Biochemist: How does this 68-residue minibinder sit on its target, a TetR family transcriptional regulator from an unclassified Frankia?

Target: MTNPTGITAFRERLRTTVRGDLAQVAVELFLEHGFDAVTVDAIATAAGVSRSTFFRYFQTKEDAVLAHVEARGEQFRQAALARPAGEPALLAARNALTPLIEDMSRNRERSVAINGLIERTPSLRARRIDKQLVLRTMLADAMANRMATDPATDLRPALIAGVTLSVFEAAHTAWLSADDDTDLADLVDEAFVTVGAAFATAAVQP

Starting design: MSKSDKRLADRAILMAVIRLYERNGIDIDDIDDKKLEKAEKALEEYEKSGYDGKKFLKLKEKLAELPE

This is the structural model for those sequences.
């Protein structure tokens, strides 16, 4: 019996590559011509595929912009689940951010450009908010699974997910506005330290 | 392992997929399993070799054969 994951995994890598290429072509056209001016037909033509092939991967052109946000969220979720079982949950969540931080650091100019595109486009802003809510829920579920606990009676998974994403979002926002040599990993670590200090001050009770 | 070498493998895969769509209109699910196995093996050999240039060329050949 052949390894069913080998061929299946390779087909999925090909599909992921096509999806990534379509998203990249779409974003490049949006940045050059403006979001509203670019049609699905133009994206498909530039990518060398049919319109129906585009719709096999994305329901809307908005989804093509948000594709790597979704992909980054899934990578983060998988990284969190893959952390050593004995690792404390908040530390596991922090360490699960490392691959995402590395990928974004390699592509800072693109991250800045994509953020600008989203911020100036109302339909993209709305879609990003929806994706962020989905990601928060998925991460909380992953934390509950990892902690072997019931999120209906244990608040910790949702709190870990919320704190981690808030820390990351604050660091990411600062990074997008910072000088080109500013290190995203340093900002994330600073944000975790800041939150930790705030909790310690509140617990001591002046 | 070099980040540029992983990127080179990803580009080879991308070019094979583009050729599939531009020249043949073939769905990824319709690719012959034997051809996929050869391409997968070539990718594994490339990665295990520490991204050797000869293995990269073999990977490109096997990926180019996917459209028939």
């Amino acid at each position: 019996m052949t390894n069913p994951t080998g061929i299946t995994a390779f087909r999925e890598r090909l599909r992921t590559t096509v999806r990534g290429d379509l998203a990249q072509v779409a974003v490049e056209l949006f940045l050059e011509h403006g979001f509203d001016a670019v049609t699905v037909d133009a994206i498909a033509t530039a990518a060398g595929v049919s319109r129906s092939t585009f719709f096999r991967y994305f329901q809307t052109k908005e989804d093509a912009v948000l594709a790597h946000v979704e992909a980054r969220g899934e990578q983060f979720r998988q990284a969190a689940l893959a952390r050593p079982a004995g690792e404390p949950a908040l530390l596991a969540a922090r360490n699960a951010l490392t691959p995402l931080i590395e990928d974004m650091s390699r592509n800072r100019e693109r991250s800045v450009a994509i953020n600008g595109l989203i911020e100036r486009t109302p339909s993209l802003r709305a879609r990003r908010i929806d994706k962020q809510l989905v990601l928060r829920t998925m991460l909380a579920d992953a934390m509950a699974n990892r902690m072997a606990t019931d999120p209906a009676t244990d608040l910790r998974p949702a709190l870990i997910a919320g704190v981690t994403l808030s820390v990351f979002e604050a660091a990411h926002t600062a990074w997008l506005s910072a000088d080109d040599d500013t290190d995203l990993a340093d900002l994330v670590d600073e944000a975790f330290v800041t939150v930790g200090a705030a909790f310690a001050t509140a617990a001591v009770q002046p | 392992m070099s980040k540029s070498d992983k990127r080179l493998a990803d580009r080879a895969i991308l070019m094979a997929v583009i050729r599939l769509y531009e020249r043949n209109g073939i769905d990824i699910d319709d690719i012959d399993d034997k051809k996929l196995e050869k391409a997968e093996k070539a990718l594994e050999e490339y990665e295990k070799s520490g991204y050797d240039g000869k293995k990269f060329l073999k990977l490109k050949e096997k990926l180019a054969e996917l459209p028939e």

Structural biologist: It uses two helices and their connecting loop. The first helix lies along target Arg13, Thr17 and Val18, the loop meets target Arg11 and Arg15, and the second helix covers target Ile7 and Phe10. Every structure and binding outcome here comes from computation, not experiment.

Biochemist: What does changing binder isoleucine 18 to valine do in round one?

Structural biologist: It is expected to help, and becomes the running best. The isoleucine has no consistent partner, whereas the valine rests against target Val18. Binder Glu22 also gains a hydrogen bond to the target's Ser50 backbone, and binder Arg11 to target Gln24, so the smaller side chain may let the helix settle better.

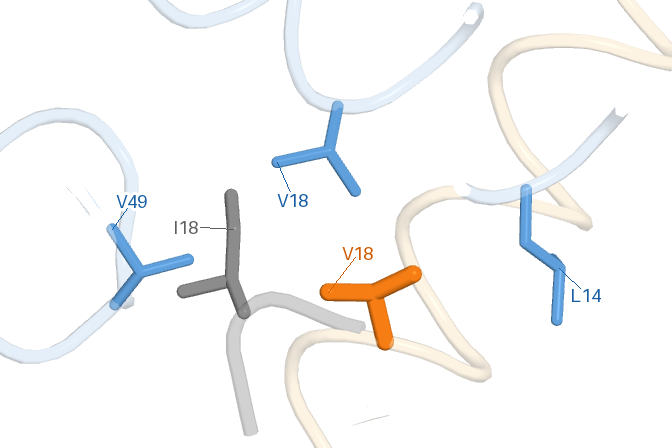
Isoleucine 18 to valine, with the old side chain in gray overlaid on the new pose, the new one in orange, and target Leu14, Val18 and Val49 in blue. Dashes in these pictures mark polar contacts in a single prediction; the discussion ignores those that don't recur across predictions.

Biochemist: Round two pairs glutamate 22 to arginine with aspartate 27 to serine. What happens?

Structural biologist: The pair comes out far behind in the prediction, with no reliable placement. Glu22 normally hydrogen-bonds to target Ser50 and Thr53, and Asp27 forms a salt bridge with target Arg56. Arginine cannot replace glutamate as a hydrogen-bond acceptor, and serine lacks the charge, so either could contribute.

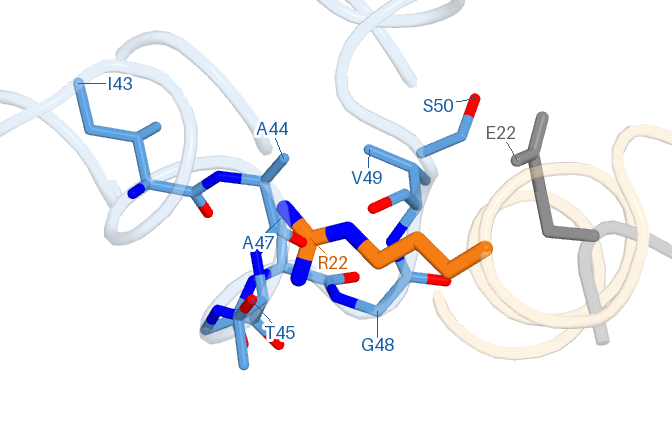
Glutamate 22 to arginine, overlaid on the earlier pose beside target Ile43 through Ser50.

Biochemist: And aspartate 27 to serine together with valine 18 to isoleucine?

Structural biologist: Predicted binding is weaker. Ile18 touches target Leu14, Thr17 and Val18, while Ser27 trades the salt bridge to target Arg56 for a hydrogen bond. Undoing round one could explain the loss by itself. Since this serine variant still docks, Arg22 looks the likelier problem in round two.

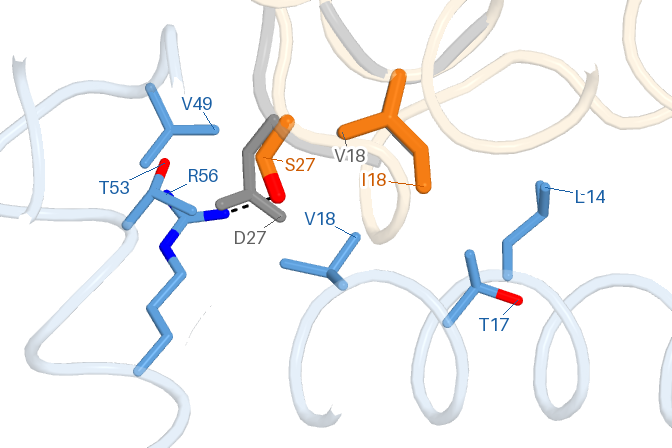
Valine 18 to isoleucine and aspartate 27 to serine, with target Leu14, Thr17, Val18 and Arg56.

Biochemist: How about aspartate 33 to tryptophan in round four?

Structural biologist: That is predicted to destabilize the complex greatly. Asp33, on the second helix, forms a salt bridge with target Arg11. A bulky, neutral ring cannot replace that charge pairing, which may be why no convincing pose emerges.

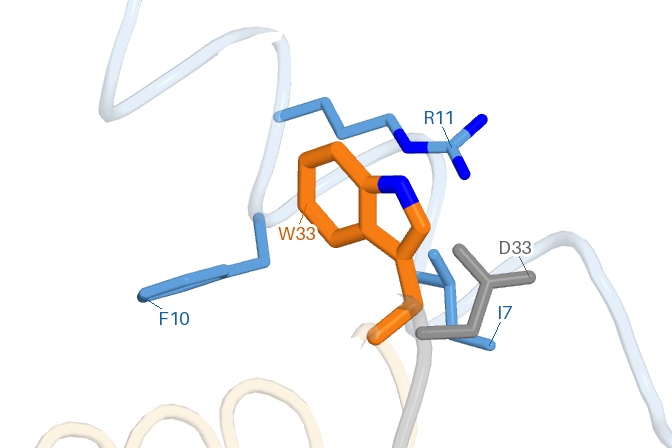
Aspartate 33 to tryptophan, near target Ile7, Phe10 and Arg11.

Biochemist: Round five combines glutamate 22 to aspartate and aspartate 27 to phenylalanine. How does it fare?

Structural biologist: Predicted binding is improved, and both substitutions carry forward. The shorter Asp22 keeps the hydrogen bonds to target Ser50 and Thr53. In the loop, Phe27 gives up the salt bridge but lies against target Ser52, Thr53 and Arg56, and aromatic rings often pair well with arginine. Binder Ile28 also reaches target Val18. Neither substitution can be credited alone.

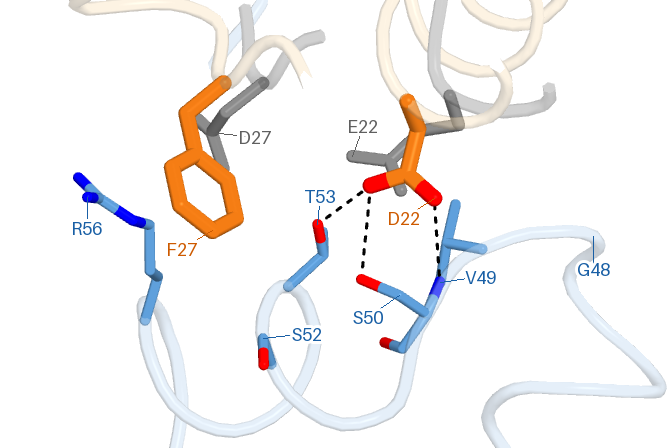
Glutamate 22 to aspartate and aspartate 27 to phenylalanine, with target Ser50, Ser52, Thr53 and Arg56.

Biochemist: What about arginine 19 to alanine?

Structural biologist: It is expected to hurt badly. From the first helix, Arg19 forms a salt bridge with target Asp21, hydrogen-bonds to the target's Ala47 backbone and touches neighbouring Gly48. Alanine reaches none of them. Binder Val18, Phe27 and Asp29 lose contacts too, suggesting that the arginine steadies the wider interface.

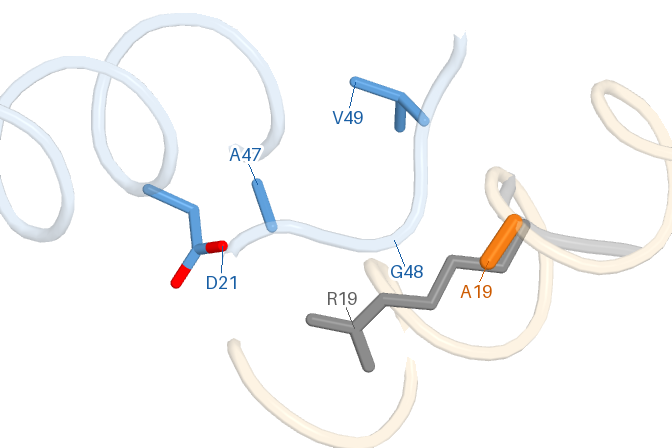
Arginine 19 to alanine, with target Asp21, Ala47, Gly48 and Val49.

Biochemist: Round seven changes isoleucine 28 to valine. With what result?

Structural biologist: It comes out ahead in the prediction and is the new running best. Ile28 contacts target Arg11, Leu14, Arg15 and Val18. Valine keeps the backbone hydrogen bond to target Arg11 but nestles only against target Leu14. The contacts alone don't explain the gain.

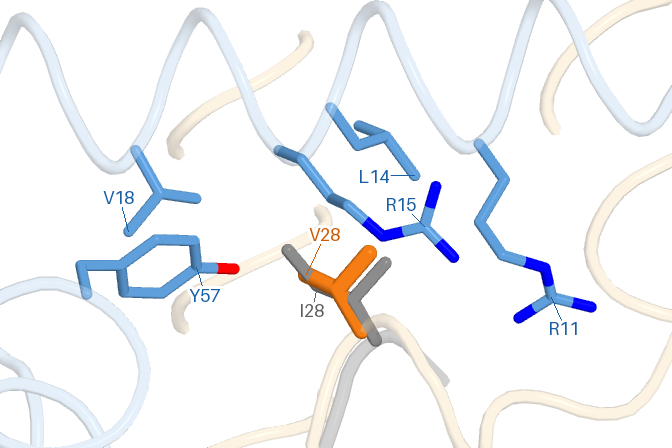
Isoleucine 28 to valine, among target Arg11, Leu14, Arg15, Val18 and Tyr57.

Biochemist: And glutamate 40 to alanine?

Structural biologist: Predicted binding is essentially unchanged, so Glu40 stays. Both side chains touch target Phe10 from the second helix, which suggests the carboxylate adds little.

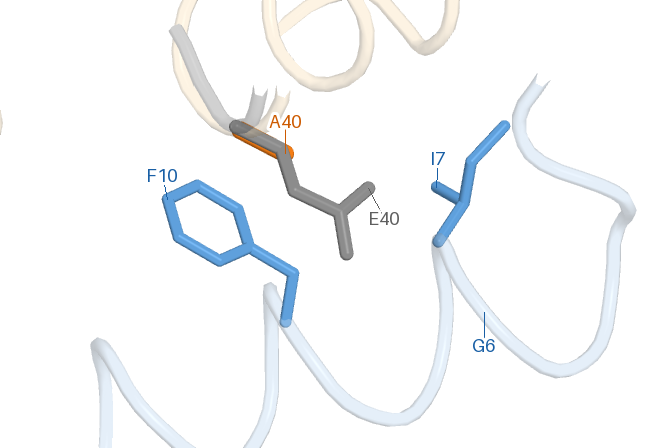
Glutamate 40 to alanine, beside target Gly6, Ile7 and Phe10.

Biochemist: What comes of phenylalanine 27 to aspartate plus aspartate 29 to tryptophan in round nine?

Structural biologist: Predicted binding is much weaker. Asp27 regains its salt bridge with target Arg56 but loses the ring's contacts with target Ser52 and Thr53. Trp29 leans on target Arg15, Arg56 and Tyr57 and hydrogen-bonds to that tyrosine, yet forfeits Asp29's salt bridges to both arginines. This basic patch may prefer charge to bulk at position 29, though the two effects can't be separated.

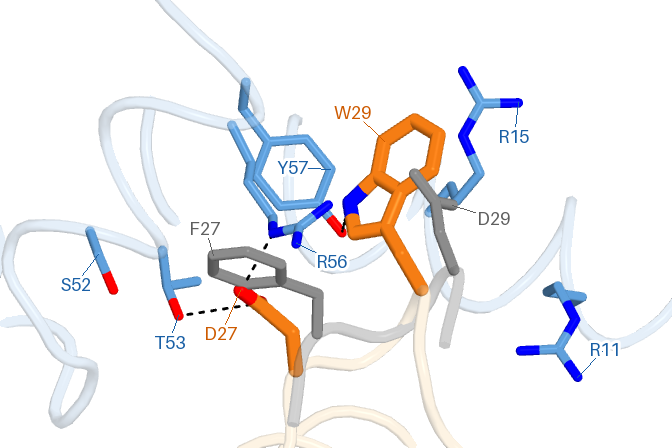
Phenylalanine 27 to aspartate and aspartate 29 to tryptophan, with target Arg15, Thr53, Arg56 and Tyr57.

Biochemist: And if aspartate 29 to tryptophan accompanies methionine 15 to tyrosine?

Structural biologist: That combination is predicted to destabilize the complex severely, leaving the binder's position uncertain. Flexible Met15 fits against target Thr17, Val18 and Asp21, where a rigid ring might crowd the first helix. But Asp29's charge is gone too, so tyrosine can't be singled out.

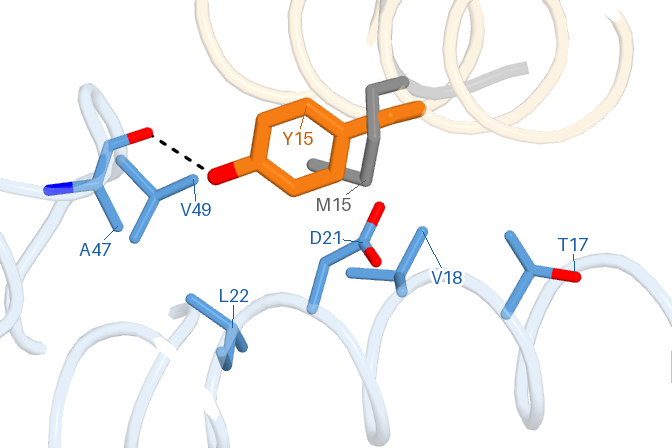
Methionine 15 to tyrosine, near target Thr17, Val18, Asp21 and Leu22.

Biochemist: Round eleven has methionine 15 to alanine and leucine 43 to aspartate. How do they do?

Structural biologist: Predicted binding is sharply reduced. Ala15 loses methionine's contact with target Val18. Leu43 only grazes the target, whereas Asp43 touches target Phe10 and forms a salt bridge with target Arg13. Meanwhile binder Asp10 loses its own bridge to that arginine, and binder Leu14 loses contact with target Phe10 and Arg13. Lost packing or competition between the acids could be responsible, despite added contacts at binder Arg19 and Asp22.

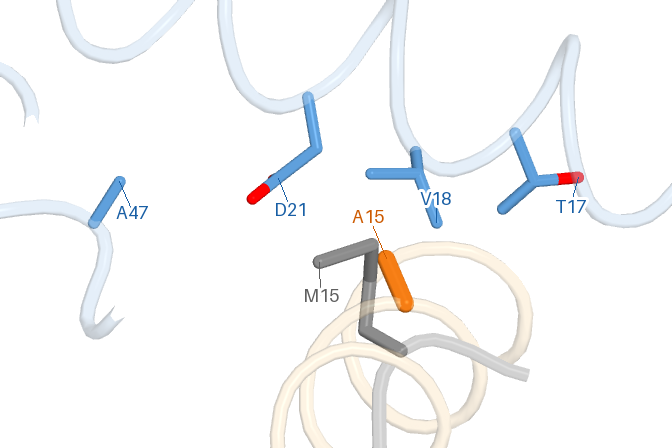
Methionine 15 to alanine, with target Thr17, Val18, Asp21 and Ala47.

Biochemist: What does binder arginine 11 to lysine do?

Structural biologist: It comes out about level in the prediction and isn't kept. The arginine now only brushes target Thr17, Gly20 and Asp21. Lysine preserves the charge and hydrogen-bonds to target Gln24, apparently to little effect.

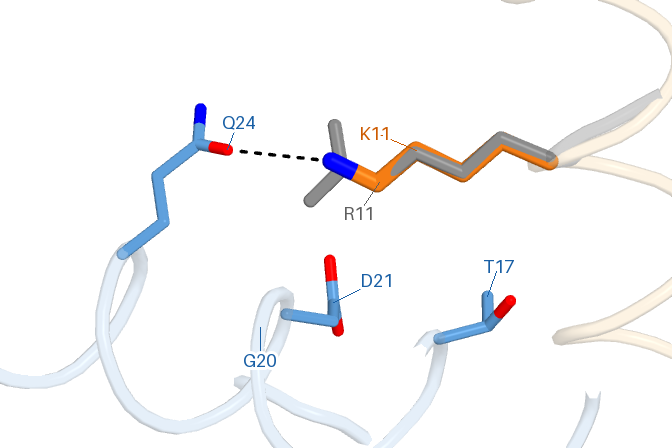
Arginine 11 to lysine, near target Thr17, Gly20, Asp21 and Gln24.

Biochemist: And aspartate 30 to valine?

Structural biologist: That substitution is expected to hurt greatly, and the variant has no dependable pose. Asp30 hardly meets target Arg11, so direct contacts don't explain it. Perhaps branched, nonpolar valine disturbs the loop's shape or its attraction to the basic surface.

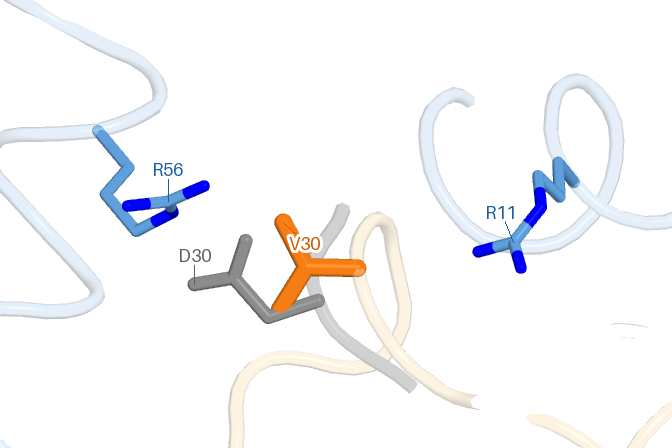
Aspartate 30 to valine, with target Arg11 and Arg56.

Biochemist: How does lysine 41 to glutamine compare?

Structural biologist: Predicted binding stays about the same, and Lys41 remains. Neither side chain consistently engages the target from this spot on the second helix.

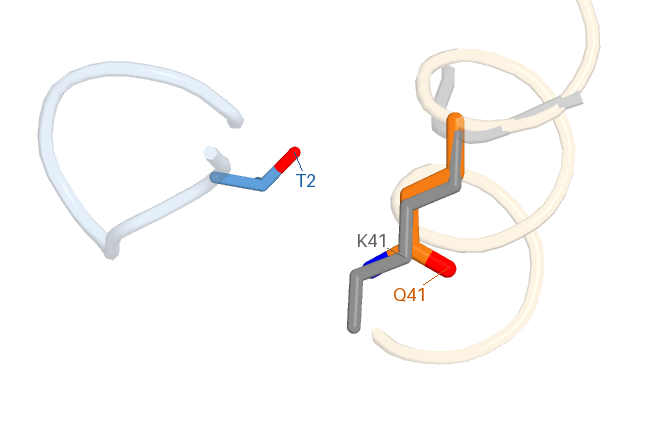
Lysine 41 to glutamine, with target Thr2.

Biochemist: What about binder leucine 14 to alanine?

Structural biologist: Predicted binding is reduced. The leucine spans target Phe10, Arg13, Leu14 and Thr17, while alanine reaches only that threonine. Binder Leu43 gains contact with target Phe10, but seemingly can't make up for the lost hydrophobic surface.

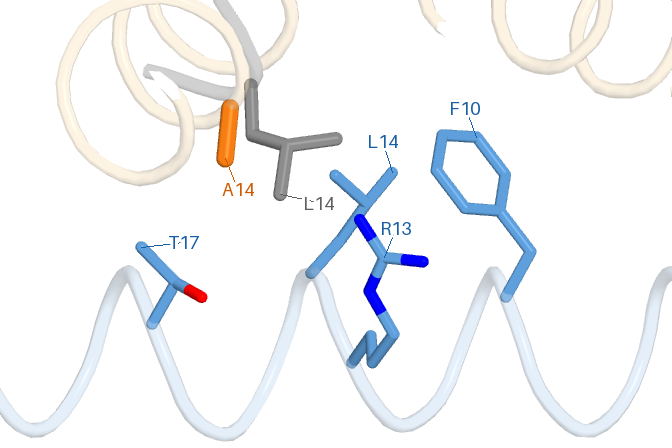
Leucine 14 to alanine, facing target Phe10, Arg13, Leu14 and Thr17.

Biochemist: Which design is best overall?

Structural biologist: The one from round seven, whose predicted binding is far stronger than the starting design's, with a confidently modelled interface. It carries isoleucine 18 to valine, glutamate 22 to aspartate, aspartate 27 to phenylalanine and isoleucine 28 to valine.

Final design: MSKSDKRLADRAILMAVVRLYDRNGIFVDDIDDKKLEKAEKALEEYEKSGYDGKKFLKLKEKLAELPE

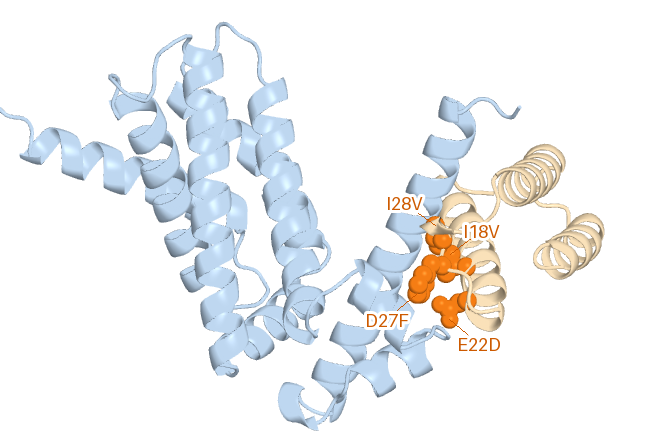
The whole final complex, with the target in pale blue, the binder in pale orange and side chains that differ from the start as orange spheres.

Biochemist: So what does this target want from a binder?

Structural biologist: The predictions favor a nonpolar face flanked by matched charges. On the first helix, binder Leu14, Met15 and a compact Val18 supply the packing. Binder Asp10 pairs with target Arg13, binder Arg19 with target Asp21, and an acid at 22 accepts hydrogen bonds from target Ser50 and Thr53.

In the loop, they favor Phe27 when accompanied by Asp22, a small Val28, and aspartates at 29 and 30, with Asp29 facing target Arg15 and Arg56. On the second helix, Asp33 pairs with target Arg11 and Leu36 covers target Ile7 and Phe10.

Binder positions 11, 40 and 41 tolerate the substitutions tried. The predictions argue against trimming binder Leu14 or Arg19 to alanine, or putting hydrophobic residues at 30 or 33. From paired substitutions only, they also discourage Arg22, Trp29, Asp43, and tyrosine or alanine at 15.